# A nanobody against glycine cleavage system H protein

The starting design was a nanobody that sat with all three of its CDR loops against a stretch of strands and a connecting loop on its target, the glycine cleavage system H protein of Nitrosomonas europaea. All structures and binding effects described here came from calculation, not experiment.

Target sequence: MSVPAELKYTESHEWVRLEADGSVTVGITQHAQELLGDMVFVQLPDVGRALAQREDCAVVESVKAASDIYAPLGGEVIAVNSEVETSPEKINEDCYAAWLFKLKPANAGEVDGLLDAGGYQKLLDSEAH

Starting design: QWQLVESGGGLVQAGGSLRLSCTASGFTFGIRISGWYRQTAGNEREWVAFINEGGRTRYADSVKGRFTISRDNAKNTVYLQMNSLKPEDTAVYYCATLLKERGWGEFYWGQGTPVTVSS

This is the structural model for those sequences.
Amino acid sequence: MSVPAELKYTESHEWVRLEADGSVTVGITQHAQELLGDMVFVQLPDVGRALAQREDCAVVESVKAASDIYAPLGGEVIAVNSEVETSPEKINEDCYAAWLFKLKPANAGEVDGLLDAGGYQKLLDSEAH
Amino acid sequence: QWQLVESGGGLVQAGGSLRLSCTASGFTFGIRISGWYRQTAGNEREWVAFINEGGRTRYADSVKGRFTISRDNAKNTVYLQMNSLKPEDTAVYYCATLLKERGWGEFYWGQGTPVTVSS
């Protein structure tokens, strides 16, 4: 199961990439998309929405299940991936390319509370179904 | 207590049409997504069509252009109009509904309505 070393992760299976400009890009992990199965709908937040850390802000819906997506950091939504909204199956094809939304963090220090790849892998090992 | 009841199945000749209905009752909160699945003996259920609360739809490739999913929110009913039926469409058709407030949600299933398409 792929857990890219350069990303940060949440316990709710979001991945986070810190961009050079200080924004963050958010998606769901390989584990999450495997649990959900084939995606049918994605509901993304409005650009400009202010989110609190851990606030539910998006929904992914598959052929067998749905899950809330939680903001990994507090901040403003600055972009959403309309290609994923139009073609949700792109998440199944490559969930690390199929980002969902981007944030401008209100408090960049919140990144320090996220899991690195090793910490996320330990979480996955402990949650083995 | 909530339940999903499918109706409209039966025996039909190839090229014919059927309209399936799925009525939901007893729900205390909104339905986010509804869909139809089908299953032949010894196989996994396969999805057929979905409709979300905003009216957007998705179809399996095998049924595109022949099947239409729709919903009537006032009646809590989802319909599957099946046209140009083929023997391959023979299956038990299940209504499925996603009820989700927060976190993880899974589909709830009806009892199924059999459809047989004779050649």
């Amino acid at each position: 199961m792929s857990v890219p070393a350069e990303l940060k992760y949440t316990e709710s299976h979001e991945w986070v990439r810190l961009e050079a400009d200080g924004s963050v890009t958010v998606g769901i992990t390989q584990h999450a998309q495997e649990l959900l199965g084939d995606m049918v709908f994605v509901q993304l937040p409005d650009v400009g929405r202010a989110l609190a850390q851990r606030e539910d802000c998006a929904v992914v819906e598959s052929v067998k299940a749905a899950s809330d997506i939680y903001a990994p950091l507090g901040g403003e939504v600055i972009a959403v991936n309309s290609e994923v909204e139009t073609s949700p199956e792109k998440i199944n094809e490559d969930c690390y390319a199929a980002w969902l939304f981007k944030l401008k963090p209100a408090n960049a220090g919140e990144v320090d509370g996220l899991l690195d790849a090793g910490g996320y892998q330990k979480l996955l090992d402990s949650e083995a179904h | 207590q909530w339940q999903l009841v499918e109706s409209g199945g039966g025996l039909v000749q190839a090229g014919g049409s059927l309209r399936l209905s799925c009525t939901a009752s007893g729900f205390t909160f909104g339905i986010r997504i509804s869909g139809w699945y089908r299953q032949t003996a010894g196989n996994e259920r396969e999805w057929v069509a979905f409709i979300n609360e905003g009216g957007r739809t998705r179809y399996a490739d095998s049924v595109k252009g022949r099947f239409t999913i729709s919903r009537d929110n006032a009646k809590n009913t989802v319909y599957l109009q099946m046209n140009s039926l083929k023997p391959e469409d023979t299956a038990v058709y299940y209504c499925a509904t996603l009820l989700k407030e927060r976190g993880w949600g899974e589909f709830y299933w009806g009892q199924g309505t059999p459809v047989t398409v004779s050649s």

Residues are numbered sequentially along each chain, not by an antibody scheme. The binder's Ile33 (CDR1) and Phe50, Asn52, Arg56 and Arg58 (CDR2) gathered around Phe41 on a target strand. Its framework residues Tyr37 and Trp47 met Val63 in the target loop. In CDR3, Trp104 lay against target Leu35, Leu36, Ala65 and Ser67, while Gly103 and Gly105 formed backbone hydrogen bonds with target Asp68 and Ala66.

## Trial 1: Ile33Met, Asn52Asp, Arg58Lys

With Ile33Met, Asn52Asp and Arg58Lys, predicted binding was far stronger than for the starting design. Ile33 had touched only target Phe41, whereas the longer Met33 also reached Val40 and Glu61 and hydrogen-bonded to Glu61 through its backbone. Asp52 stayed against Phe41, though close to the like charge of Glu61. Lys58 kept the arginine's contacts with target Val40 and Phe41 but lost Thr86 and Pro88.

Fuller packing by methionine is a plausible explanation, although this trial did not separate the replacements. All three were carried forward in the reference, meaning the best design so far.

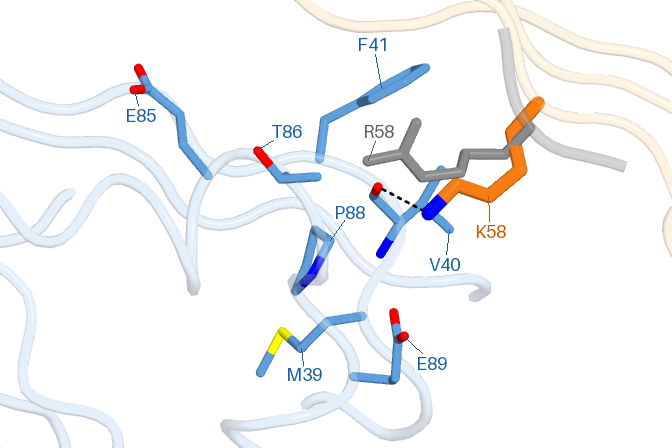
Arg58Lys is shown near target Val40, Phe41, Thr86 and Pro88, with the old side chain gray, the new one orange and target residues blue. Here and below, any dashes link polar atoms that lie close in one sampled model; only those that persist from model to model count as bonds in the text.

## Trial 2: Met33Tyr, Asp52Asn, Leu99Ile, Lys100Leu

The combination of Met33Tyr, Asp52Asn, Leu99Ile and Lys100Leu was strongly disfavored by the calculation. In the reference, Met33 and Asp52 touched target Phe41, Lys100 formed a salt bridge with target Asp68, and Leu99 had no lasting partner. The variant could not be placed reliably. A rigid tyrosine ring may not have fitted where methionine did, but no single cause was isolated.

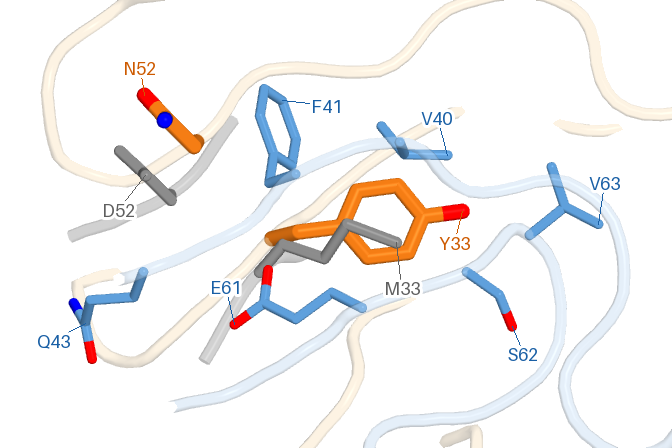
Met33Tyr and Asp52Asn are shown with target Val40, Phe41, Gln43 and Glu61.

## Trial 3: Met33Leu, Asp52Asn, Lys100Leu

A variant carrying Met33Leu, Asp52Asn and Lys100Leu was predicted to bind worse than the reference. Leu33 kept target Phe41 but lost Val40 and Glu61, and Asn52 still touched Phe41. Leu100 exchanged the salt bridge for packing against target Val59, Ala66, Ser67 and Asp68. The shorter reach of the branched Leu33 may have contributed to the decline.

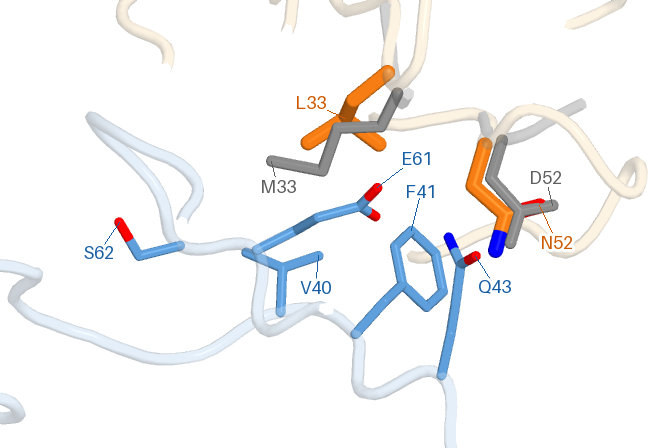
Met33Leu and Asp52Asn appear beside target Val40, Phe41, Gln43 and Glu61.

## Trial 4: Arg56His

The predicted effect of Arg56His in CDR2 was strongly negative. Arginine had rested against target Phe41 while hydrogen-bonding to the backbone of Val42. With histidine, no dependable binding arrangement emerged. Its shorter, mostly neutral side chain probably could not do both jobs.

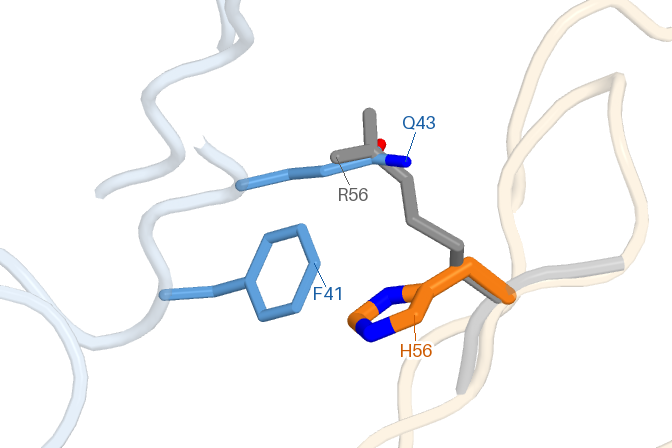
Arg56His is drawn with target Phe41 and Gln43.

## Trial 5: Met33Arg, Ser34Thr, Lys100Ala

Predicted binding was far weaker after Met33Arg, Ser34Thr and Lys100Ala. Ser34 had made no steady contact, but the other replacements put a charge at a position facing target Val40 and Phe41 and trimmed away the side chain that reached Ser67 and Asp68. Burying a charge against hydrophobic residues is usually costly, although the modelled complex was too uncertain to confirm that explanation.

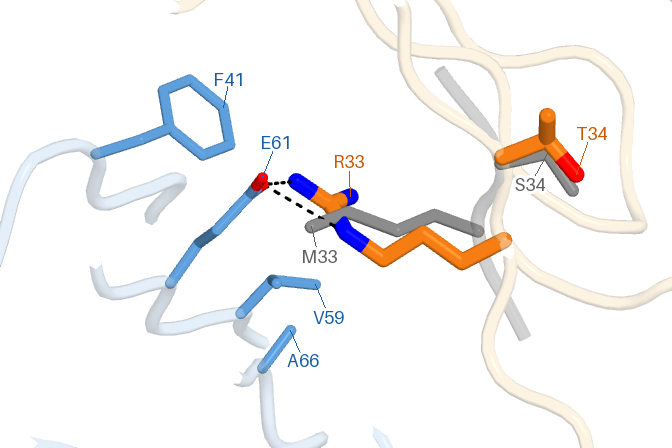
Met33Arg and Ser34Thr are shown with target Phe41, Val59, Glu61 and Ala66.

## Trial 6: Thr57Trp

Thr57Trp in CDR2 left predicted binding essentially unchanged and was not kept. Both side chains only grazed target Phe41, so the large ring added little packing. Elsewhere, the backbone hydrogen bond from binder Met33 to target Glu61 disappeared, as did the salt bridge from binder Arg32 to target Asp68, suggesting that neither was decisive.

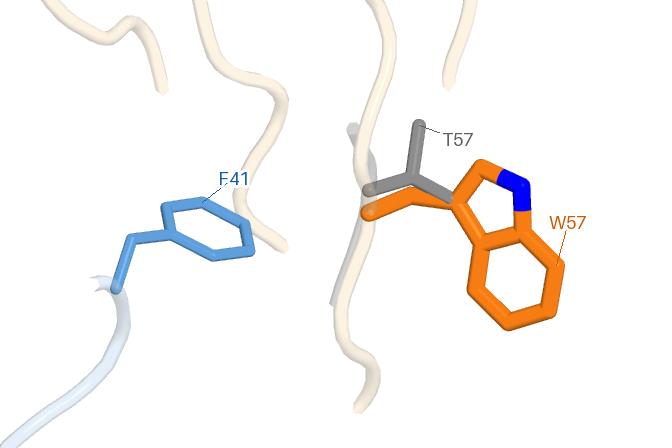
Thr57Trp appears next to target Phe41.

## Trial 7: Leu98Arg

The calculation strongly disfavored Leu98Arg in CDR3. Leucine had nestled against target Glu61, Ala65 and Ala66, and the arginine variant found no convincing placement. Despite the nearby glutamate, this spot seems better suited to a compact hydrophobic group than to a long, charged one.

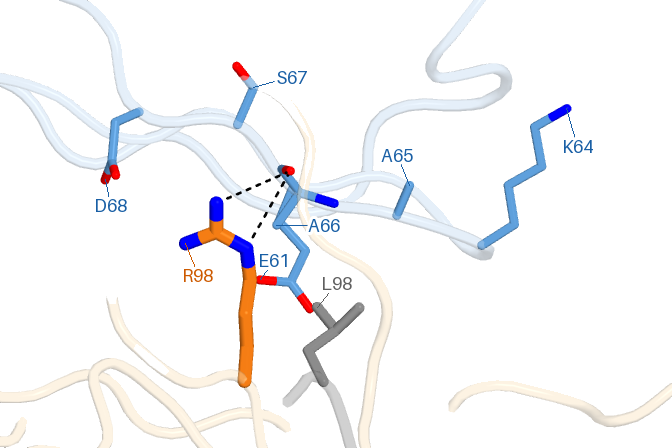
Leu98Arg is shown among target Glu61, Ala65, Ala66 and Asp68.

## Trial 8: Arg56Ser, Lys100Tyr, Gly103Asn

Together, Arg56Ser, Lys100Tyr and Gly103Asn had a large negative predicted effect. The new contacts could not be established, but all three original residues had engaged the target. Serine probably lacked the reach of Arg56 toward target Phe41 and Val42. Lys100 and Gly103 had both held target Asp68, and adding a side chain to the glycine may have disturbed that close backbone pairing.

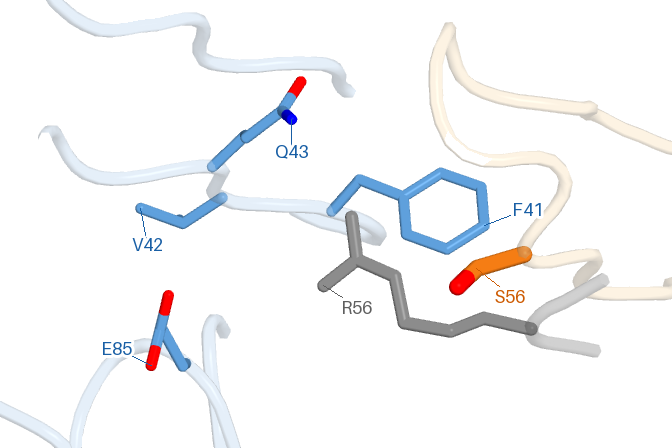
Arg56Ser is drawn with target Phe41, Val42, Gln43 and Glu85.

## Trial 9: Phe29Ser, Met33Tyr, Glu53Ser, Lys58Arg

With Phe29Ser, Met33Tyr, Glu53Ser and Lys58Arg, the nanobody was predicted to bind far worse. No trustworthy complex was obtained. Phe29 and Glu53 had lacked stable target contacts, and Arg58 had been accommodated in the starting design. That leaves Tyr33, shared with trial 2, as a suspect, although losing Phe29 could also have altered the shape of CDR1.

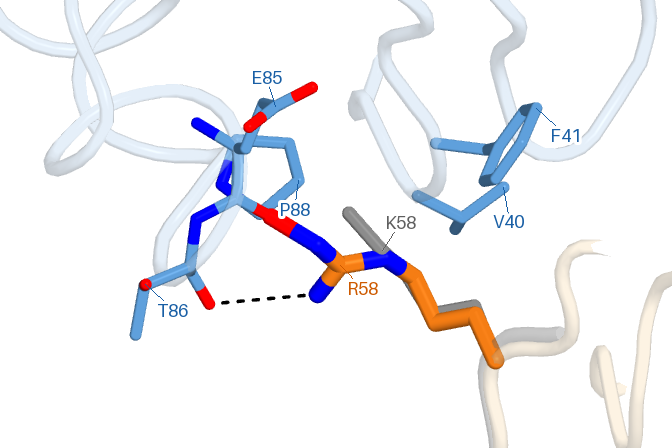
Lys58Arg is shown with target Val40, Phe41, Thr86 and Pro88.

## Trial 10: Phe50Tyr, Lys100Arg, Trp104His, Phe107Glu

The replacements Phe50Tyr, Lys100Arg, Trp104His and Phe107Glu made predicted binding much weaker. Phe50 had covered target Val40, Phe41 and Val63, Trp104 had reached Leu35 and Leu36, and Phe107 had leaned on Val63 and Lys64. All three positions became more polar, while position 100 kept its charge. Lost hydrophobic packing is a reasonable inference, but the binder's position was unresolved.

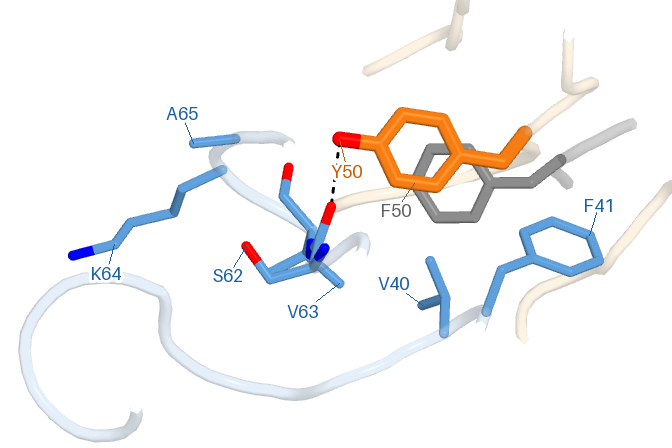
Phe50Tyr appears with target Val40, Phe41 and Val63.

## Trial 11: Met33Ile

Met33Ile, a return to the starting residue, was disfavored by the calculation. Isoleucine touched target Phe41 and Glu61 but lost Val40 and the backbone hydrogen bond to Glu61. This single replacement showed that methionine itself contributed to the reference's predicted advantage, probably because its unbranched chain reached farther across the patch.

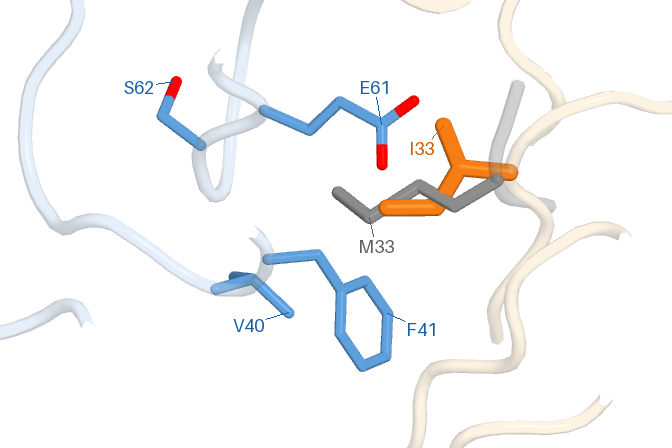
Met33Ile is drawn beside target Val40, Phe41, Glu61 and Ser62.

## Trial 12: Ser34Met, Asp52Asn, Leu99Ile, Lys100Leu

The predicted effect of Ser34Met, Asp52Asn, Leu99Ile and Lys100Leu was probably negative. Positions 34 and 99 still had no steady partners, Asn52 stayed on target Phe41, and Leu100 packed as in trial 3. Although Met33 was retained, it lost contact with target Val40, which may help explain the apparent decline.

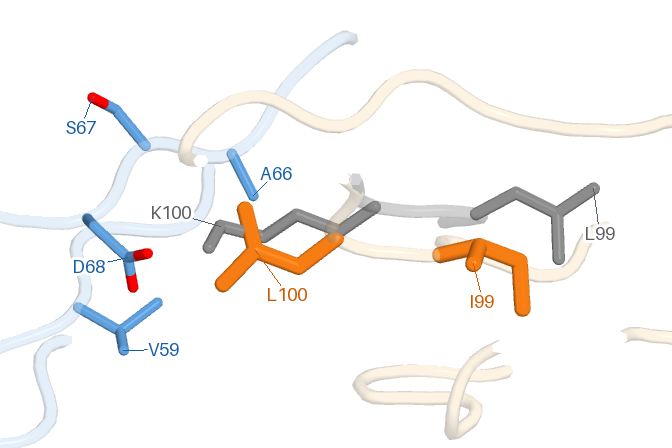
Lys100Leu and Leu99Ile are shown with target Val59, Ala66, Ser67 and Asp68.

## Trial 13: Met33Ser

Predicted binding was far weaker with Met33Ser. Serine hydrogen-bonded to target Glu61 but gave up all of methionine's packing against Val40, Phe41 and Glu61. A small polar group apparently could not make up for that lost coverage, and the design from trial 1 remained the reference.

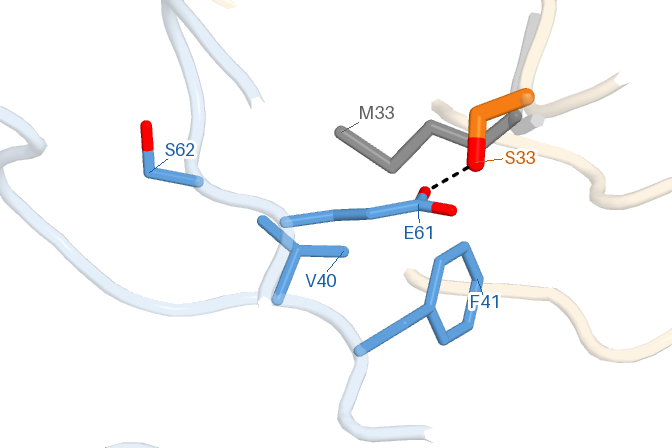
Met33Ser appears with target Val40, Phe41, Glu61 and Ser62.

## Trial 14: Glu53Arg, Gly54Lys, Lys100Met, Glu101Asp

A variant carrying Glu53Arg, Gly54Lys, Lys100Met and Glu101Asp was predicted to bind better and became the reference. In CDR2, two previously unengaged positions approached the target: Arg53 settled against Gln43, and Lys54 brushed Glu85. Met100 gave up the salt bridge to target Asp68 and lay along Ala66 and Ser67, while position 101 remained without a steady partner.

Both the added packing and a more positive CDR2 facing an acidic target could have helped, but their contributions were not separated.

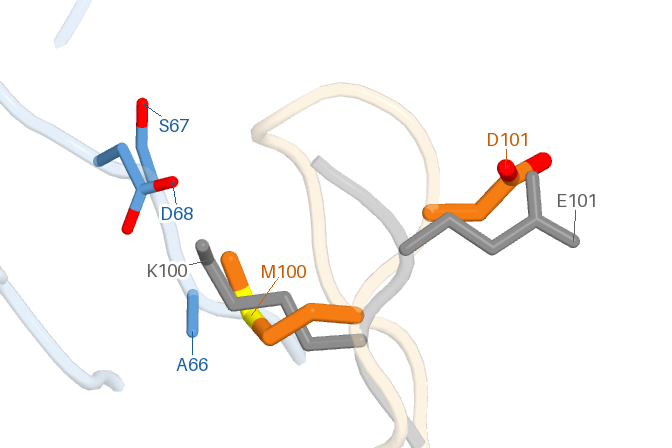
Lys100Met and Glu101Asp are drawn with target Ala66, Ser67 and Asp68.

## Trial 15: Leu99His

Leu99His in CDR3 had a slightly positive predicted effect against the new reference and was kept. Neither side chain made steady contact with the target. Binder Lys58 regained a hydrogen bond to the backbone of target Val40, but the contacts at position 99 did not explain the gain.

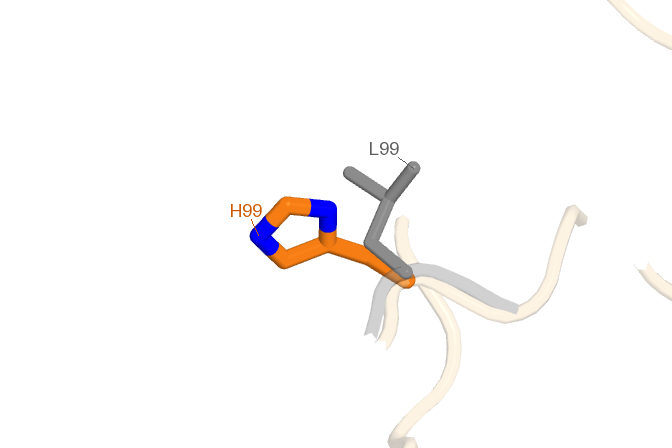
Leu99His is shown with no target residue close enough to be drawn.

## The resulting design

The design from trial 15 was the best overall and was predicted to bind far better than the start, with a confidently modelled interface. It carried Ile33Met, Asn52Asp, Glu53Arg, Gly54Lys, Arg58Lys, Leu99His, Lys100Met and Glu101Asp.

Final sequence: QWQLVESGGGLVQAGGSLRLSCTASGFTFGIRMSGWYRQTAGNEREWVAFIDRKGRTKYADSVKGRFTISRDNAKNTVYLQMNSLKPEDTAVYYCATLHMDRGWGEFYWGQGTPVTVSS

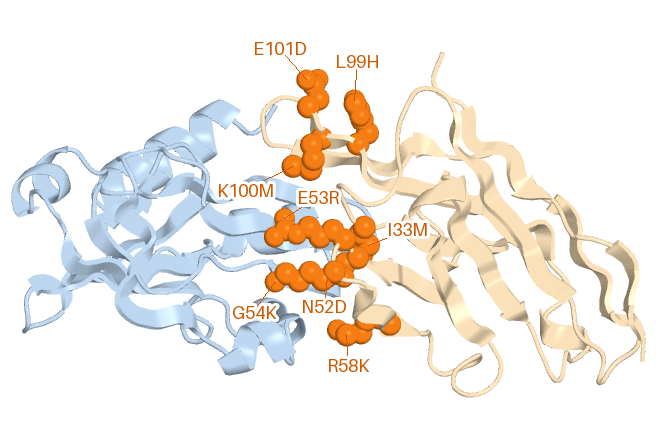
The whole final complex shows the target in pale blue, the binder in pale orange and the side chains that differ from the start as orange spheres.

## What this target wants from a binder

The predictions favor close coverage of target Val40 and Phe41. The clearest preferences in the binder were a flexible, hydrophobic methionine at 33, a long, hydrogen-bonding arginine at 56, and a nonpolar leucine at 98 beside target Ala65 and Ala66.

The favored designs also kept the binder's aromatic Phe50, Trp104 and Phe107 and the backbone pairing of Gly103 and Gly105, though none of these was tested alone. Basic residues at binder positions 53 and 54 and methionine at 100 were favored as part of a group, so a salt bridge from position 100 was not required.

The predictions argue against branched or small polar residues at 33, and probably aromatic or charged ones too. They also discourage shortening residue 56, charging residue 98 or making the aromatic contacts more polar together.